Substitutions in a minibinder against a Dabb family protein

The starting design was a helical, 69-residue minibinder that lay against a largely helical patch of its target, a Dabb family protein from Hyphomicrobiales. All structures, and all judgements of whether a change raised, lowered or preserved binding, were computed rather than measured.

Target sequence: MIRHCVWVKFRSDVGSDERASIYADLAALKDRVPGLERASFGANVSPEGLGQGFADGFTMDFADAGARDAYLVHSDHQAAGARLVAAAEGGLAGILVFDIEV

Starting design: QMSLREELEARGLSPEERREEARDVLAWFGRQARVFERAMERPPSEEVYRNYEDFLERVEEFRELEEEA

This is the structural model for those sequences.
Amino acid sequence: MIRHCVWVKFRSDVGSDERASIYADLAALKDRVPGLERASFGANVSPEGLGQGFADGFTMDFADAGARDAYLVHSDHQAAGARLVAAAEGGLAGILVFDIEV
Amino acid sequence: QMSLREELEARGLSPEERREEARDVLAWFGRQARVFERAMERPPSEEVYRNYEDFLERVEEFRELEEEA
Repeated sequence: MIRHCVWVKFRSDVGSDERASIYADLAALKDRVPGLERASFGANVSPEGLGQGFADGFTMDFADAGARDAYLVHSDHQAAGARLVAAAEGGLAGILVFDIEV
Repeated sequence: QMSLREELEARGLSPEERREEARDVLAWFGRQARVFERAMERPPSEEVYRNYEDFLERVEEFRELEEEA
């Protein structure tokens, strides 16, 4: 199983309703990508102060690398990803991504 | 069904703000191109090919937004 982790620094002018709307677009991919098994979204609630400005994000669990790759190329992911990047402070500088095998 | 231009205009962005957002999205599309390069190294499925066609169209839309400003 692949856990795809995405952390974002939203621009200060991006309110909670817009953040939720972007997350809804991403969550809809669970019904469209075979093997996308779970999607979880939220704010960074860690009390340690080690977030480095990344206050929001999400994880997605994929059955395997094939399902993760299908998600990455999906047209609806392209649209949702464009919204996310446009909402990020500094564009790609406001997005941190890594995948772990679980 | 709104075009990306129509979505940005509905948000009230200035031409300069639209250009900056387009530049940021295009930088991400540069990363996405690497993902497609890998997916296209073997005969792609019809679905992968259709996703690639959509990707090329989105790249062109954002290039046009960047150039208008």

From binder helix 2, Trp28 rested against target His77, Gln78, Gly81, Ala82, Val85 and Leu92, while Glu21 formed a salt bridge with target Arg11. From helix 3, Asn51, Asp54 and Arg58 hydrogen-bonded to target Ser75. Each candidate was compared with the parent sequence, the best design up to that point.

Relative to the parent sequence, G30D with R58M did not appreciably alter the predicted association. Position 30, in helix 2, made no lasting target contact in either form. Met58 gave up the arginine's hydrogen bonds to target Ser75 and Gln78 but lay against target Gln78 and Ala79, so nonpolar contact may have compensated. Neither substitution was kept.

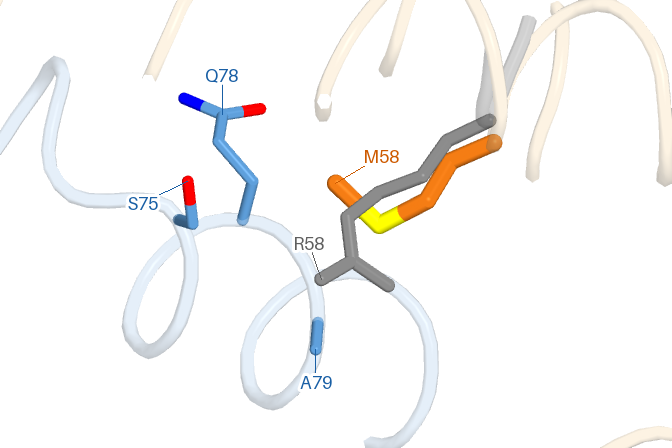
R58M is shown with the old side chain in gray, the new in orange, and target Ser75, Gln78 and Ala79 in blue. Dashes in these pictures mark polar contacts in a single prediction; only those that persist from model to model count as bonds in the text.

As a result of E21W and D54S, much predicted affinity was lost, and both were discarded. Trp21 still touched target Ala86 but could not form the salt bridge, while the shorter Ser54 only grazed target Ser75. Hydrogen bonds from binder Asn51, Phe55 and Arg58 also disappeared. A loosened helix 3 may have contributed, although neither substitution was tested alone.

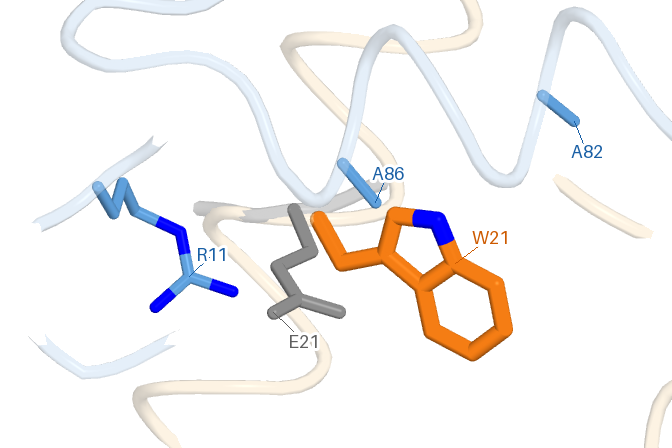
E21W is shown with target Arg11, Ala82 and Ala86.

When P43A was made, predicted binding went up, and this candidate became the parent sequence. Neither proline nor alanine at this loop position engaged the target. Elsewhere, binder Gln32 moved its hydrogen bond from the backbone of target Leu72 to target Gln78. Removing proline's backbone constraint may have let the helices settle differently, but no direct contact explained the gain.

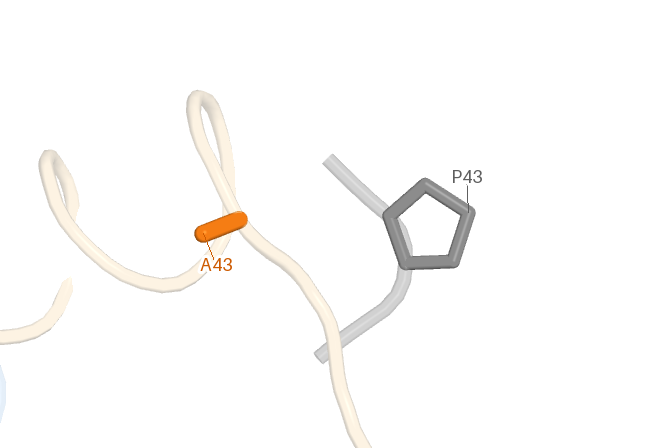
P43A is shown with the old binder laid onto the new pose and no target residue close enough to draw.

Once W28K and F36Y were introduced, the modelled interaction weakened sharply, and the pair was rejected. The binder could no longer be placed reliably. In the parent sequence, Trp28 had covered the target helix around Gly81 and Ala82, and Phe36, further along helix 2, had touched target Val73 and Gln78. A flexible, charged lysine was probably a poor replacement for the broad indole ring, though the tyrosine could also have mattered.

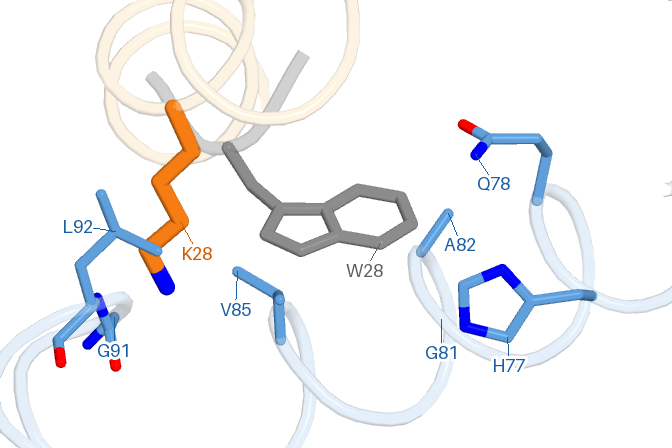
W28K is laid onto the earlier design's pose, beside target residues including Gly81, Ala82, Val85 and Leu92.

For the binder in complex with the target, D54E was predicted to be roughly affinity-neutral and was not adopted. Glutamate preserved the hydrogen bond to target Ser75, suggesting that this site accepted a carboxylate on either length of side chain.

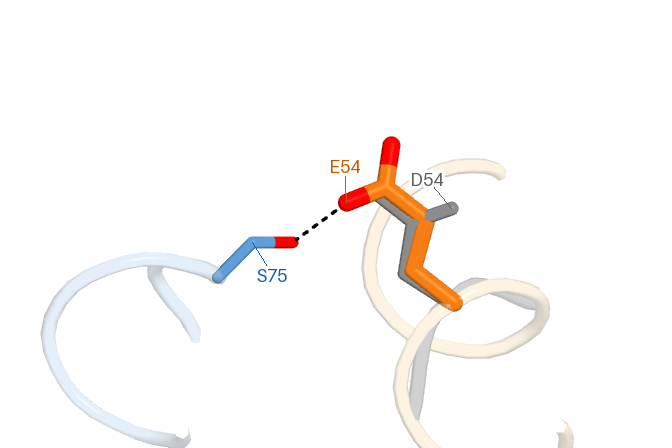
D54E is shown with target Ser75.

With F29T and F55L in place, computed binding fell steeply, so the parent sequence stood. Phe29 in helix 2 had rested on target Ala82, and Phe55 in helix 3 had only brushed target Gln78. The candidate had no dependable bound arrangement. Such modest contacts hardly explained the loss, and the rings may also have supported the binder's own fold.

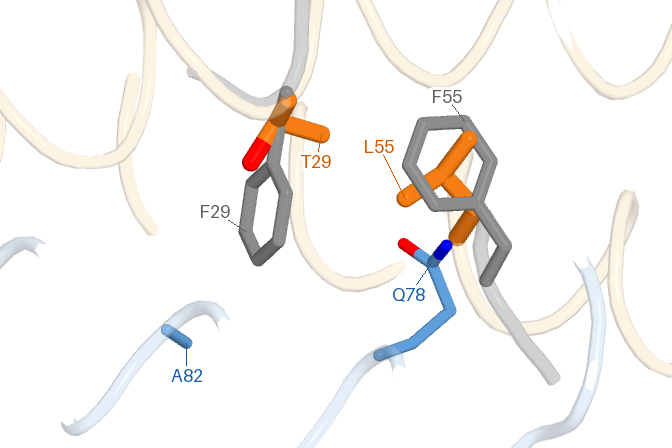
F29T and F55L are shown with target Gln78 and Ala82.

Relative to the parent sequence, V25I and A39N, both in helix 2, greatly weakened the predicted association and were dropped. Val25 had touched target Ala82 and Ala86, whereas Ile25 retained only the latter. Asn39 made fuller contact with target Val73 than alanine had and hydrogen-bonded to the backbone of target Asp69. The added bulk may have disturbed the seating of the helix, but the contacts gave no clear cause.

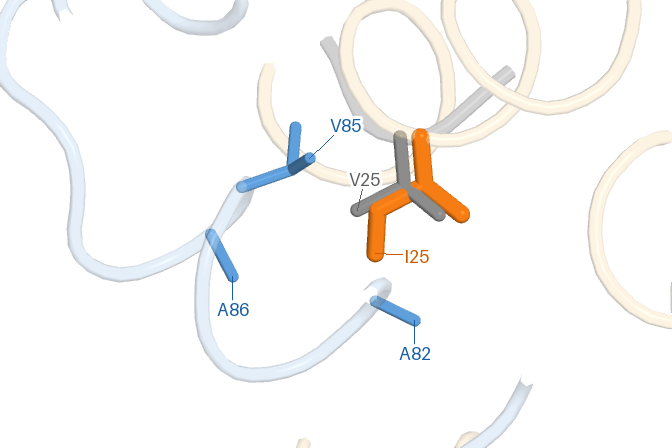
V25I is shown with target Ala82, Val85 and Ala86.

As a result of A27H and R31K, predicted affinity was neither clearly gained nor lost. In helix 2, His27 leaned on target Leu92, which alanine had scarcely reached, and Lys31 touched that leucine as arginine had. Extra contact there seemed to offer little, and neither substitution was retained.

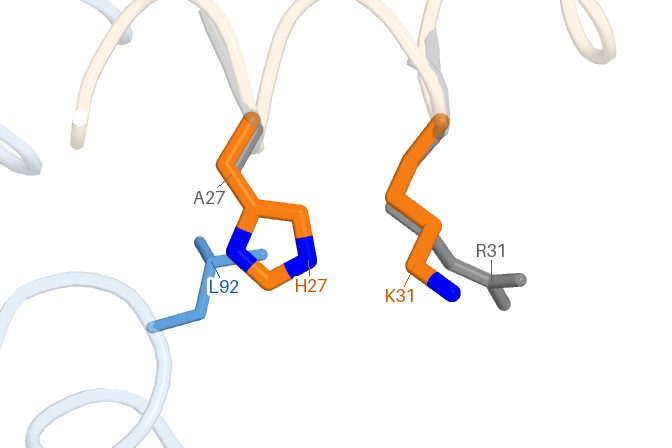
A27H and R31K are shown with target Leu92.

When W28R and D54E were made together, predicted binding went far down, and the candidate was set aside. No trustworthy placement emerged. Because D54E alone had been neutral, the result pointed to position 28. Arginine's charged group, although flat, apparently could not replace tryptophan over target Gly81, Ala82 and Val85.

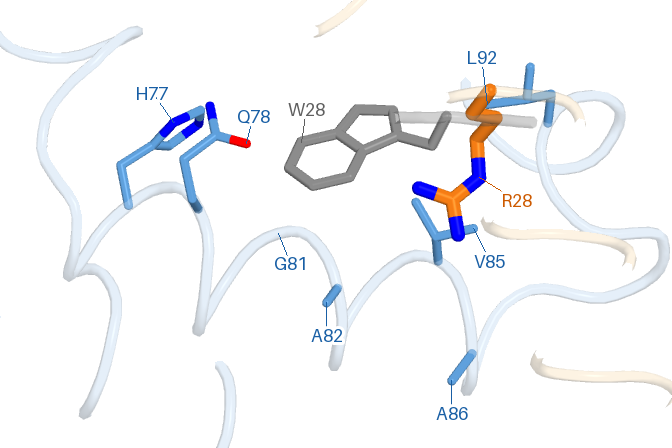
W28R is laid onto the earlier design's pose, beside target residues including Gly81, Ala82, Val85 and Leu92.

Once R42H and D54E were introduced, the modelled interaction persisted essentially unaltered, and neither was carried forward. Position 42 in helix 2 had no stable target contact before or after. Glu54 again hydrogen-bonded to target Ser75, and an added bond from binder Arg58 to that serine's backbone brought no evident benefit.

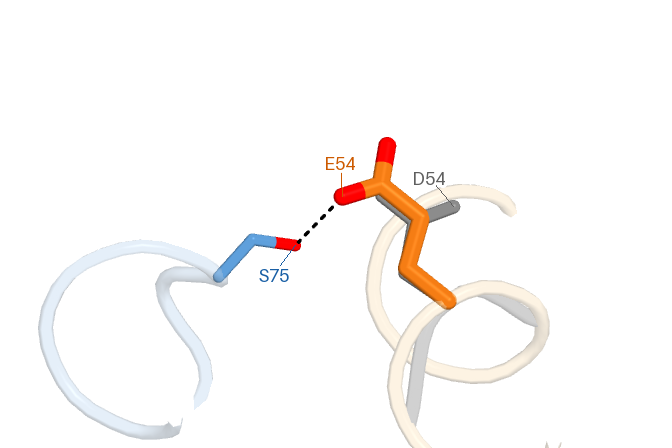
D54E is shown beside target Ser75.

In the complex, E7D with E21R was predicted to enhance affinity, and both entered the parent sequence. In helix 1, Glu7 had made no lasting contact, whereas Asp7 formed a salt bridge with target Arg83, despite lying near target Glu18. Arg21 lost the salt bridge to target Arg11 and instead lay against that like-charged residue, still touching target Ala86. Binder Arg11 gained salt bridges to target Asp13 and Glu18, and binder Leu4 reached target Ala86. Engaging helix 1 plausibly outweighed the repulsions, though neither substitution could be credited alone.

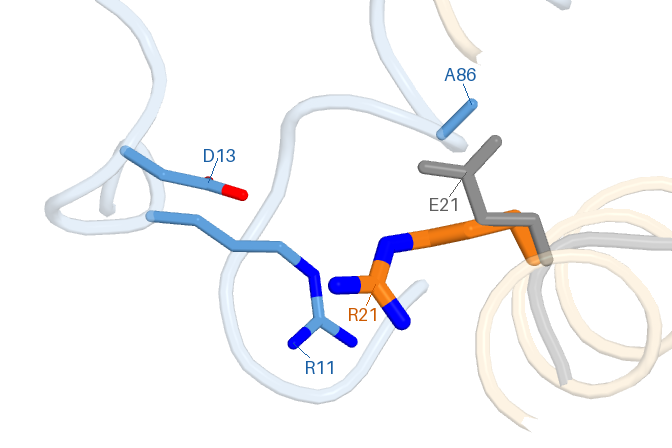
E21R is shown with target Arg11, Asp13 and Ala86.

With W28Q and R58V in place, computed binding fell heavily, and both were rejected. The binder's position became uncertain. Valine could not reproduce Arg58's hydrogen bond to the backbone of target Ser75, but neither could the methionine tolerated earlier. Replacing Trp28's wide contact surface with a smaller, polar glutamine was therefore the likelier cause.

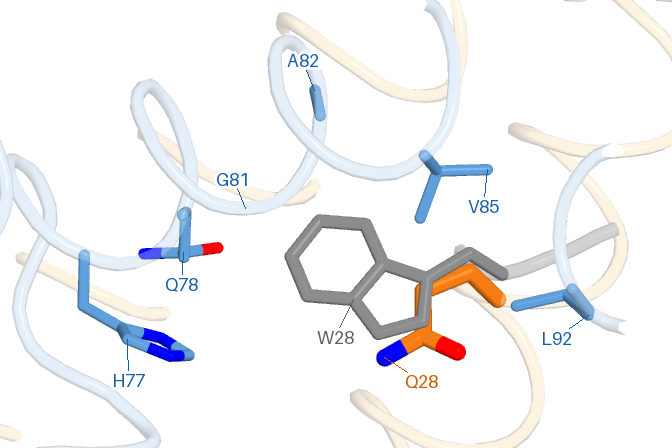
W28Q is shown with target His77, Gln78, Gly81, Ala82, Val85 and Leu92.

Relative to the parent sequence, L8F and R58M left the predicted association about the same and were not kept. Phe8 in helix 1 reached target Ala86, which leucine had not. Met58 lost the hydrogen bond to target Ser75 but maintained contact with target Gln78 and Ala79, again suggesting that a long nonpolar side chain could serve here.

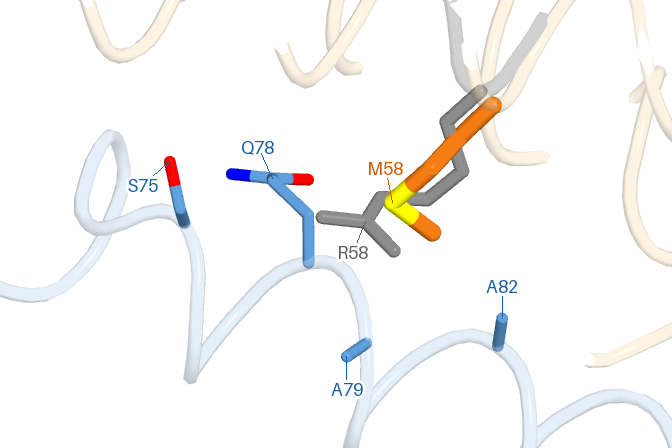
R58M is shown with target Ser75, Gln78, Ala79 and Ala82.

As a result of L4F and F36I, predicted affinity was gained, and the pair was carried forward. Phe4 in helix 1 met target Ala86, as leucine had, while Ile36 kept contact with target Val73 but not Gln78. Binder Asn51 regained contacts with target His74, Ser75 and Gln78, although binder Arg38 lost its salt bridge to target Asp69. The redistributed bulk may have improved the fit.

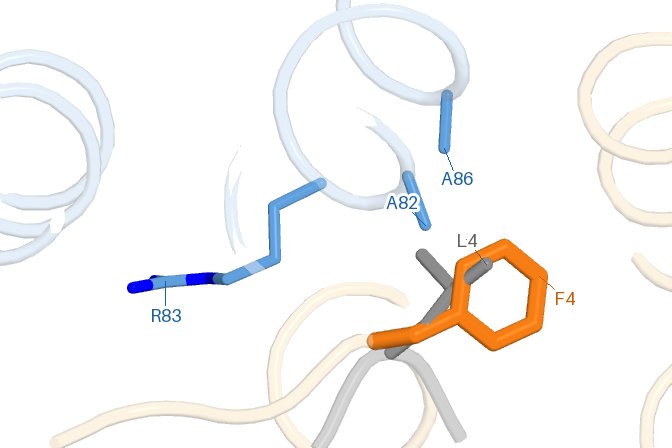
L4F is shown with target Ala82, Arg83 and Ala86.

When G30D was made alone, predicted binding stayed put, and the parent sequence was retained. Like glycine, aspartate at this helix 2 position formed no persistent target contact, which probably explained why the added charge mattered little.

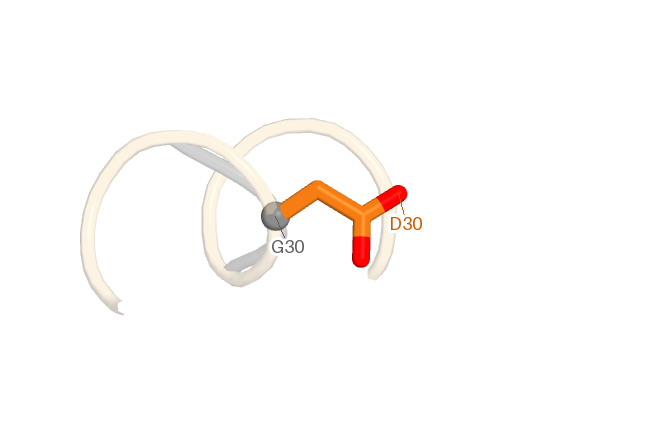
G30D is shown with no target residue near enough to draw.

Once the reversion F4L was introduced, the modelled interaction weakened, so Phe4 stayed. Leu4 touched target Ala82 as well as Ala86, and binder Arg21 and Val25 gained contacts with that same Ala86. This comparison isolated a preference for phenylalanine at position 4, but the contacts did not account for it.

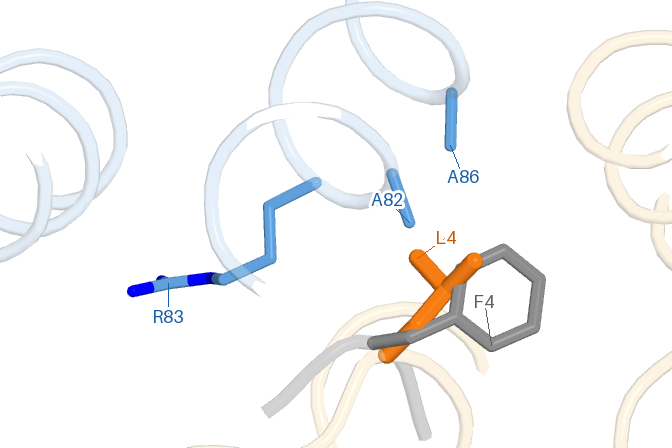
F4L is shown with target Ala82, Arg83 and Ala86.

The best design overall carried L4F, E7D, E21R, F36I and P43A. It was predicted to bind far better than the starting design, and its interface was modelled with confidence.

Final design: QMSFREDLEARGLSPEERRERARDVLAWFGRQARVIERAMERAPSEEVYRNYEDFLERVEEFRELEEEA

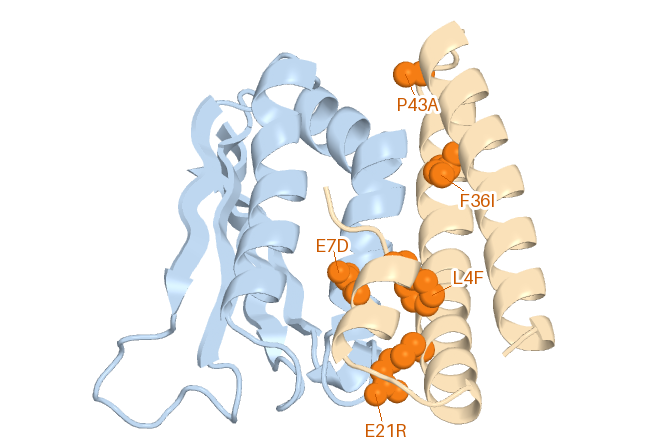
The final complex is shown with the target in pale blue, the binder in pale orange and side chains that differ from the start as orange spheres.

Taken together, the predictions favored tryptophan at binder position 28, covering the target helix around Gly81 and Ala82, flanked by nonpolar Val25, Val35 and Ile36. On helix 3, they favored hydrogen bonding to target Ser75 through Asn51 and an acidic residue at 54, with a long side chain, arginine or methionine, at 58. They also favored phenylalanine at 4, alanine at loop position 43, and Asp7 together with Arg21, a combination accompanied by salt bridges from helix 1 to target Asp13, Glu18 and Arg83. The changes to avoid, all tested only in pairs, were polar or charged replacements for Trp28, F29T with F55L, V25I with A39N, and E21W with D54S.